Designing a nanobody against 3-hydroxyacyl-ACP dehydratase

The target is 3-hydroxyacyl-ACP dehydratase from unclassified Bacteroidota, possibly one domain of it.

Target sequence: MLINDLYKYNIISKTDSEIRASIILNKDNLIYKGHFPNIPITPGVCQILIIKEILKKELKINLMIELLSEVKFLAMHNPLEKAQIESIINYKYTDTGRISVTGLLYSDEIKYLKFKGEFK

Starting nanobody, numbered sequentially: QVQLVETGGGLVQPGGSLRLSCAASGFIFGLYDFGWARQVPGKGLEWVSYIWPNGNANYQDSVKGRFTISRDNAKSTVYLQMNSLKPEDTAVYYCATPLIDLDTGESGISWGQGTQVTVSS

The two are predicted to dock like this:
Amino acid sequence: MLINDLYKYNIISKTDSEIRASIILNKDNLIYKGHFPNIPITPGVCQILIIKEILKKELKINLMIELLSEVKFLAMHNPLEKAQIESIINYKYTDTGRISVTGLLYSDEIKYLKFKGEFK
Amino acid sequence: QVQLVETGGGLVQPGGSLRLSCAASGFIFGLYDFGWARQVPGKGLEWVSYIWPNGNANYQDSVKGRFTISRDNAKSTVYLQMNSLKPEDTAVYYCATPLIDLDTGESGISWGQGTQVTVSS
Repeated sequence: MLINDLYKYNIISKTDSEIRASIILNKDNLIYKGHFPNIPITPGVCQILIIKEILKKELKINLMIELLSEVKFLAMHNPLEKAQIESIINYKYTDTGRISVTGLLYSDEIKYLKFKGEFK
Repeated sequence: QVQLVETGGGLVQPGGSLRLSCAASGFIFGLYDFGWARQVPGKGLEWVSYIWPNGNANYQDSVKGRFTISRDNAKSTVYLQMNSLKPEDTAVYYCATPLIDLDTGESGISWGQGTQVTVSS
């Protein structure tokens, strides 16, 4: 789990269909040391997992990624430049009991990741 | 089973070119960042280049302008085109990715076995 290792988060707002969260990356995490020296970059797969973990914890359910569609990796994120980022997570339960999710990670005007997926 | 397999190393004269390939299997390639690192004799492991899933790339200053990292998501392969090679580029080159299990969150860096590049007159 990346919670309390790579990042910590706080809820900005939460409704039946949307979670907005503030995320603080741990710039001293070993994953940054193993990536690119002098320019630590948050891996794209970590960004997806951050959204999944927040959703899992806030809904108090187990989640497995069933499908990822429309994954867009937009800008590289460097925690030394911007340690605090934000997420918008839109979700709804489908008629099969799965959860349809749209996730966004961003800071001010910079978008890092957008994706759509289904979790179970 | 996760695998990264580097190929394309060899002996080349100064000023020559080599193209390294890293074939990946056992995970969803398009979601992952990849990097090339090298073990230079007498030095520790150093990163050479990094490629983001959308194709954006960064380079160590000493190789900028000479090396180009690229990826082919359809072939699950990362490349390192090395031009204007110098004796100081002699190293074992490794492909690496931050392999993170999207279901469990278990994390680590997955490394290939390396390919030797020797630049010598």

Every structure and every shift in binding here is a prediction, not a measurement.

1. Imagine the starting design, our first parent, with phenylalanine in place of Tyr50 and lysine in place of Pro53, both in CDR2. How does its affinity compare? Result: predicted affinity is far lower. In the parent, Tyr50 rests against the target's His35, Phe36 and Ile41, and Pro53 against its Phe73. A charge may suit this greasy surface poorly, but the variant cannot be placed reliably, so the cause stays uncertain.

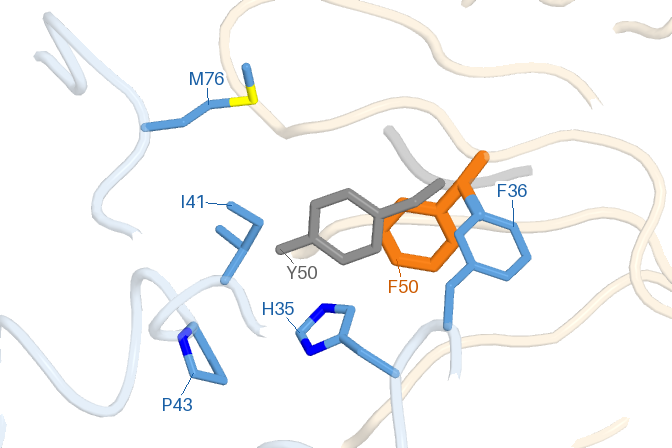
Phenylalanine in place of Tyr50 near the target's His35, Phe36 and Ile41, with the old side chain gray, the new one orange and target residues blue. The close-ups each come from a single predicted structure, whose polar contacts are dashed; the text goes by what most predictions agree on, which may be fewer bonds.

2. Before ordering serine in place of Gly30 (CDR1) and aspartate in place of Asn56 (CDR2), should we expect binding to suffer? Result: no, the predicted effect is essentially neutral. Position 30 only grazes the target's Phe73 either way, while Asp56 loosens a contact with its Met76. Small gains and losses elsewhere may cancel, and the parent stays.

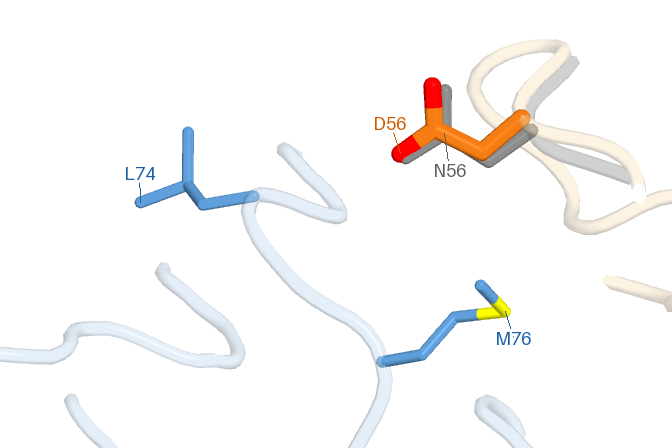
Aspartate in place of Asn56, with the target's Leu74 and Met76.

3. Is phenylalanine in place of Tyr50, with arginine in place of Gly105 in CDR3, likely to hurt the interaction? Result: yes, predicted binding is weaker. Gly105 lies just within reach of the target's Met1, Leu2 and Leu49, where arginine might be crowded, and Phe50 lacks tyrosine's hydroxyl. With no dependable pose, neither explanation can be checked.

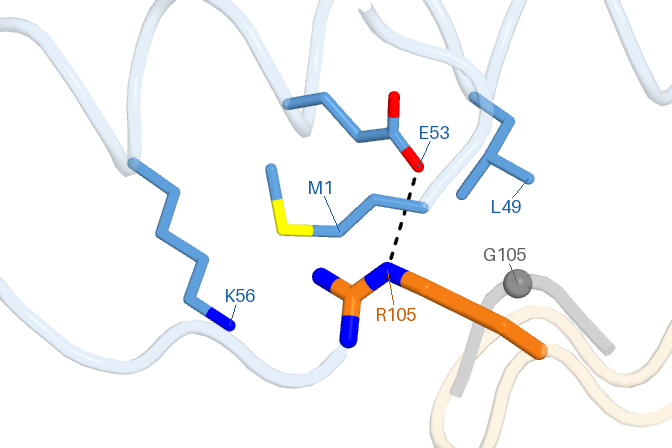
Arginine in place of Gly105, with the target's Met1, Leu49, Glu53 and Lys56.

4. Picture tyrosine in place of both Trp52 and Pro53. How does affinity compare with the parent's? Result: predicted affinity is far higher, and both changes carry forward. Trp52 covers the target's Ile41 through Gly44, plus Gln47, Phe73 and Met76; the smaller Tyr52 keeps Ile41 and Met76. Whereas Pro53 meets only the target's Phe73, Tyr53 also lies against Ile41, Pro43 and Gly44, and hydrogen-bonds to Gln47 and the Thr42 backbone. The pair probably cooperates, one making room for the other's ring and hydroxyl.

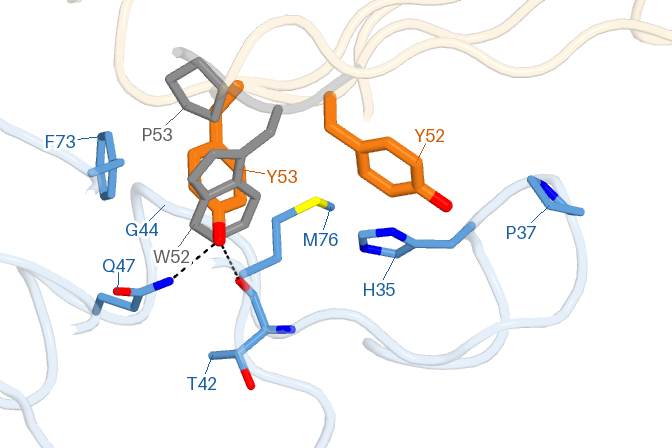
Tyrosine in place of Trp52 and Pro53, with target residues including Thr42, Gln47, Phe73 and Met76.

5. Before committing to lysine in place of Asn54 (CDR2) and glycine in place of Ile100 (CDR3), should we expect harm? Result: yes, predicted binding suffers badly. Lys54 keeps the target's Met76 and adds packing on Phe73 and a hydrogen bond to its backbone. Glycine, however, gives up isoleucine's hydrophobic contact with the target's Ile31 and Val45, which may outweigh that gain. The binder also loses Tyr53's backbone bond and Asp103's salt bridge to the target's Lys52.

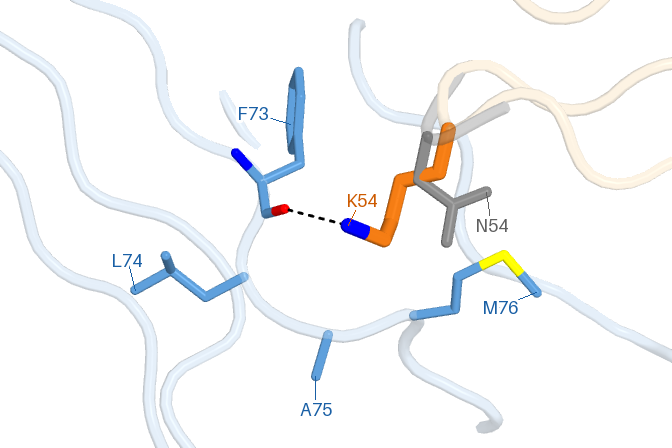
Lysine in place of Asn54, with the target's Phe73 through Met76.

6. Could methionine in place of Tyr53, with aspartate in place of Asn58 in CDR2, weaken the interaction? Result: yes, the predicted loss is large. Met53 retains only the target's Phe73 and forfeits both hydrogen bonds, while Asp58 meets the target's Pro37 just as asparagine does. The missing ring and hydroxyl are the likelier cause.

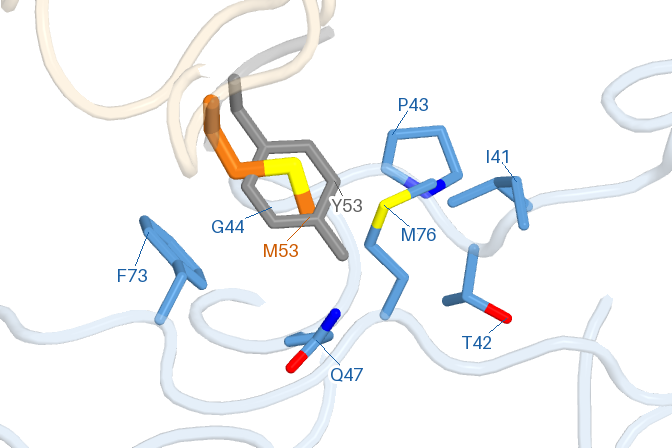
Methionine in place of Tyr53, with target residues including Thr42, Gln47 and Phe73.

7. Suppose CDR3 has phenylalanine in place of Leu102 and arginine in place of Thr104. Where does affinity land? Result: far below the parent's, by prediction. Phe102 keeps leucine's contacts with the target's Val45, Leu49, Ile65 and Lys52, and adds Ile48. Arg104 loses a backbone-to-backbone hydrogen bond with the target's Met1. That loss or a cramped ring may matter, but the contacts do not fully explain so large a drop.

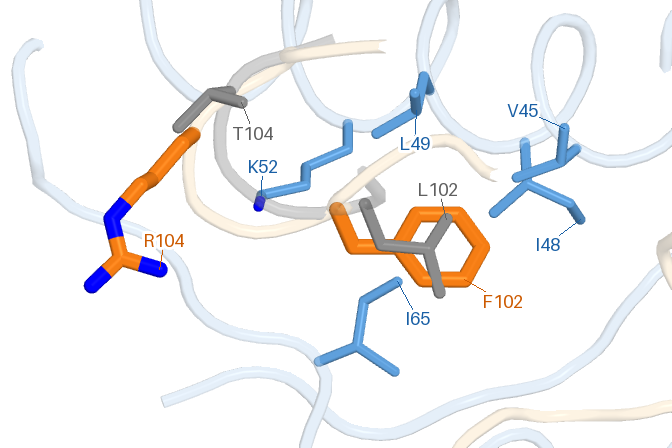
Phenylalanine in place of Leu102 and arginine in place of Thr104, with the target's Val45, Ile48, Leu49, Lys52 and Ile65.

8. Before ordering isoleucine in place of Tyr50, glutamate in place of Asn54 and valine in place of Leu102, should we expect a cost? Result: yes, predicted binding falls sharply. Ile50 keeps the target's Phe36 and adds Pro37, and Glu54 stays against its Met76. The shorter Val102 still reaches the target's Ile65 but loses Val45 and Leu49, plausibly underfilling this hydrophobic patch, though all three changes may contribute.

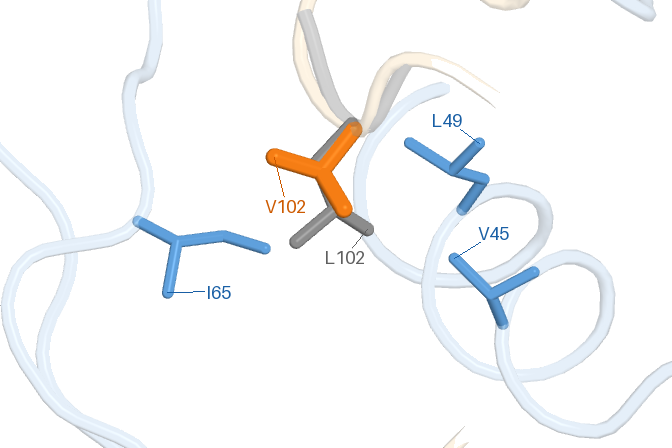
Valine in place of Leu102, with the target's Val45, Leu49 and Ile65.

9. Is glycine in place of Ile28 (CDR1), with isoleucine in place of Asn58, likely to do harm? Result: yes, predicted binding is much weaker. Gly28 abandons the target's Leu68, although the binder's Phe27 moves against Leu68 and Ile65. Position 58 trades the target's Pro37 for Phe36, and Tyr53 loses its bond to the target's Thr42 backbone. Removing a hydrophobic anchor may unsettle the fit.

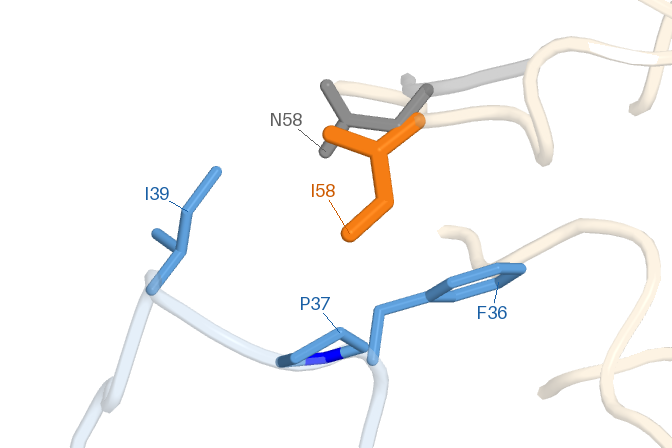
Isoleucine in place of Asn58, with the target's Phe36, Pro37 and Ile39.

10. Imagine leucine in place of Asp33 (CDR1), leucine in place of Ile100 and threonine in place of Leu102. How does affinity compare? Result: predicted affinity is far lower. In the parent, Asp33 only brushes the target's His35, while Ile100 and Leu102 both press on its Val45. Small, polar threonine seems a poor match there, but no trustworthy pose emerges to show it.

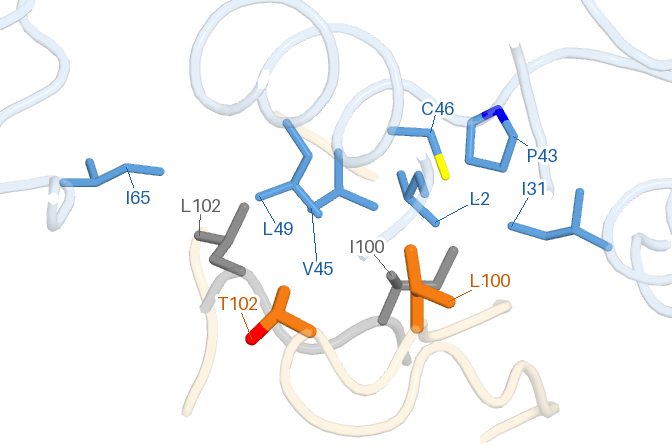
Leucine in place of Ile100 and threonine in place of Leu102, with target residues including Ile31, Val45, Leu49 and Ile65.

11. Before adopting proline in place of Tyr53 and leucine in place of Ser107 (CDR3), should we expect damage? Result: yes, predicted binding suffers greatly. Leu107 finds the target's Leu2 and Ile31, where serine has no lasting contact, but Pro53 keeps only the target's Phe73. The binder shifts, and its Leu31 leaves the target's Val45 and Ile48. With Trp52 already gone, proline probably leaves tyrosine's site underfilled.

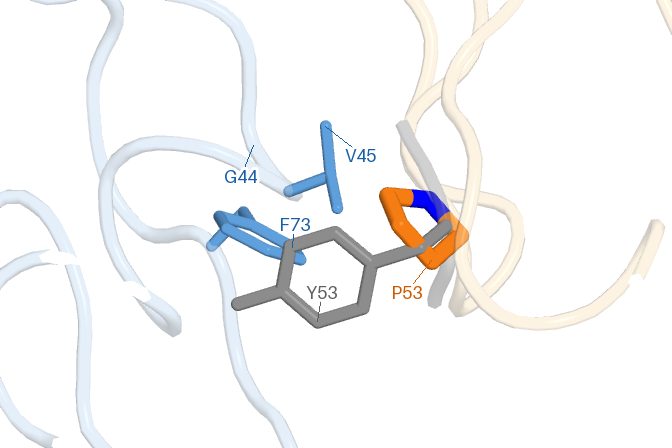
Proline in place of Tyr53, with the old binder laid onto the new pose beside the target's Gly44, Val45 and Phe73.

12. Might tyrosine in place of Asn58, with leucine in place of Pro98 in CDR3, hurt the interaction? Result: no, it is predicted to help, and this becomes the parent. Tyr58 keeps the target's Pro37 and extends to Ile39. Leu98 just skims the target's Ile31, where proline has no steady contact. A broad ring on a nonpolar loop is a plausible gain, although neither change is tested alone.

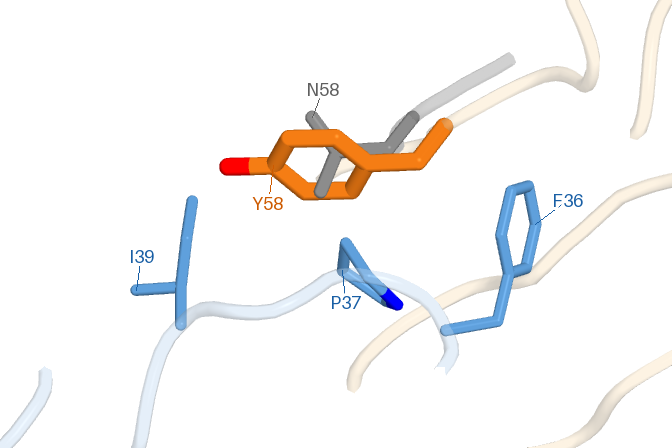
Tyrosine in place of Asn58, with the target's Phe36, Pro37 and Ile39.

13. Consider leucine in place of Tyr53 and tryptophan in place of Tyr58. How does affinity compare? Result: predicted affinity drops steeply. Leu53 keeps the target's Gly44 and Phe73 but cannot make tyrosine's hydrogen bonds. Trp58 exchanges the target's Ile39 for Phe36. The pose moves, and Tyr52 loses the target's Pro37 and its bond to the Ile39 backbone, suggesting that these tyrosines support one another.

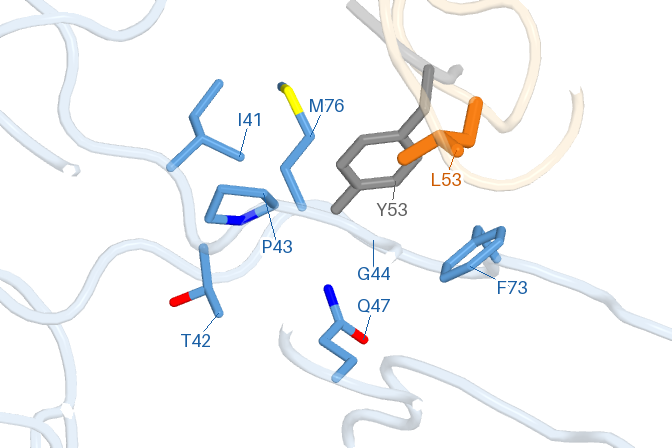
Leucine in place of Tyr53, with target residues including Gly44, Gln47 and Phe73.

14. Before ordering valine in place of Leu31 and serine in place of Asp33, both in CDR1, should we expect a penalty? Result: yes, predicted binding declines. Val31 keeps its backbone bond to the target's Val45 and its packing on Val45 and Phe73, but falls short of Ile48. Unlike the barely engaged aspartate, Ser33 hydrogen-bonds to the target's His35 and touches Phe36. That may not repay the lost hydrophobic reach.

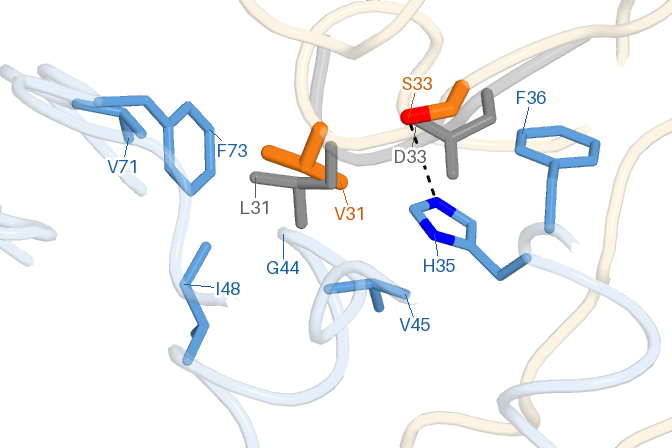
Valine in place of Leu31 and serine in place of Asp33, with target residues including His35, Val45, Ile48 and Phe73.

15. Is leucine in place of Tyr53, with aspartate in place of Gly105, likely to weaken binding? Result: yes, the predicted decline is large. Leu53 holds only the target's Phe73, and Tyr52 bonds to the target's Gln47 while losing Pro37 and Ile39. Asp105 gains a hydrogen bond to the target's Met1 backbone but sits near its Glu53. Repulsion between like charges may compound the loss of tyrosine.

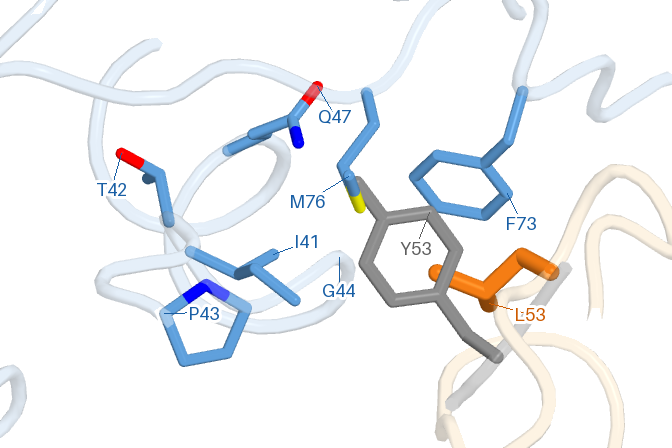
Leucine in place of Tyr53, with target residues including Thr42, Gln47 and Phe73.

16. Imagine CDR3 with serine in place of Asp101, alanine in place of Ser107 and glutamate in place of Ile109. How does affinity compare? Result: predicted affinity is higher, and all three changes are kept. Position 101 only grazes the target's Leu49, and the other two make no steady contact before or after. Leu102 gains the target's Ile48, while Asp103 loses its salt bridge to the target's Lys52. The loop may settle differently, but direct contacts do not explain the gain.

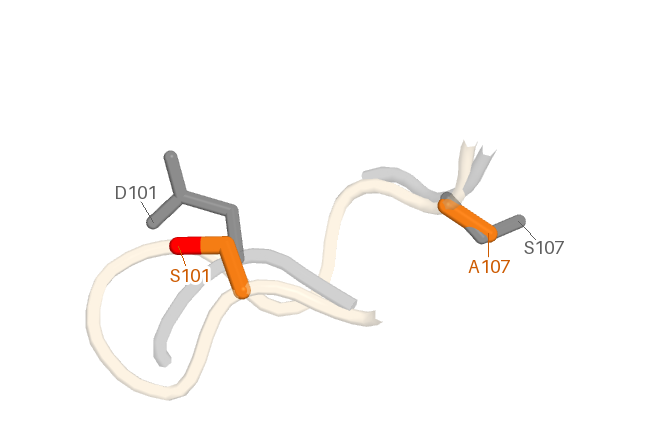
Serine in place of Asp101 and alanine in place of Ser107, with no target residue close enough to be drawn.

The best design comes from trial 16 and carries the changes from trials 4, 12 and 16. It is predicted to bind far better than the start, with a confidently modelled interface.

Final sequence: QVQLVETGGGLVQPGGSLRLSCAASGFIFGLYDFGWARQVPGKGLEWVSYIYYNGNAYYQDSVKGRFTISRDNAKSTVYLQMNSLKPEDTAVYYCATLLISLDTGEAGESWGQGTQVTVSS

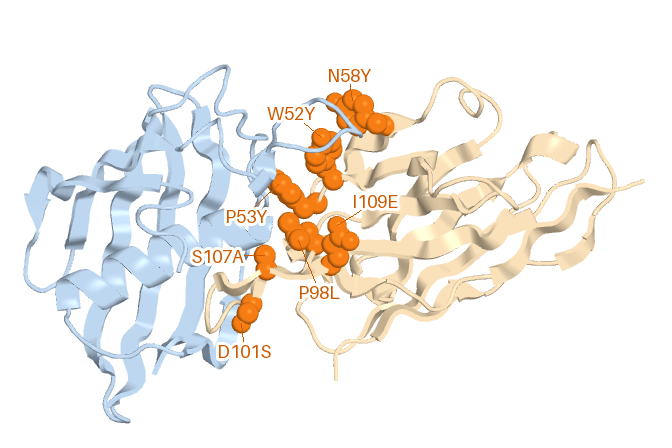
The whole final complex, with the target pale blue, the binder pale orange and side chains that differ from the start as orange spheres.

What does this target want? The predictions favor CDR2 tyrosines that pair a nonpolar ring with a hydroxyl. Tyr53 covers the target's Ile41, Pro43, Gly44 and Phe73 and bonds to Gln47, while Tyr50, Tyr52 and Tyr58 line the target's loop from Phe36 to Ile41. They also favor full-length aliphatic side chains: the binder's Leu31, Ile100 and Leu102 around the target's Val45, and Ile28 on its Leu68. Backbone hydrogen bonds link the binder's Leu31, Leu102 and Thr104 to the target's Val45, Lys52 and Met1, respectively, whereas the salt bridge to Lys52 appears dispensable.

Although changes always come in groups, the predictions argue against replacing Tyr53 with methionine, leucine or proline, swapping out Tyr50, shrinking the aliphatic anchors, or putting a charge at binder position 105.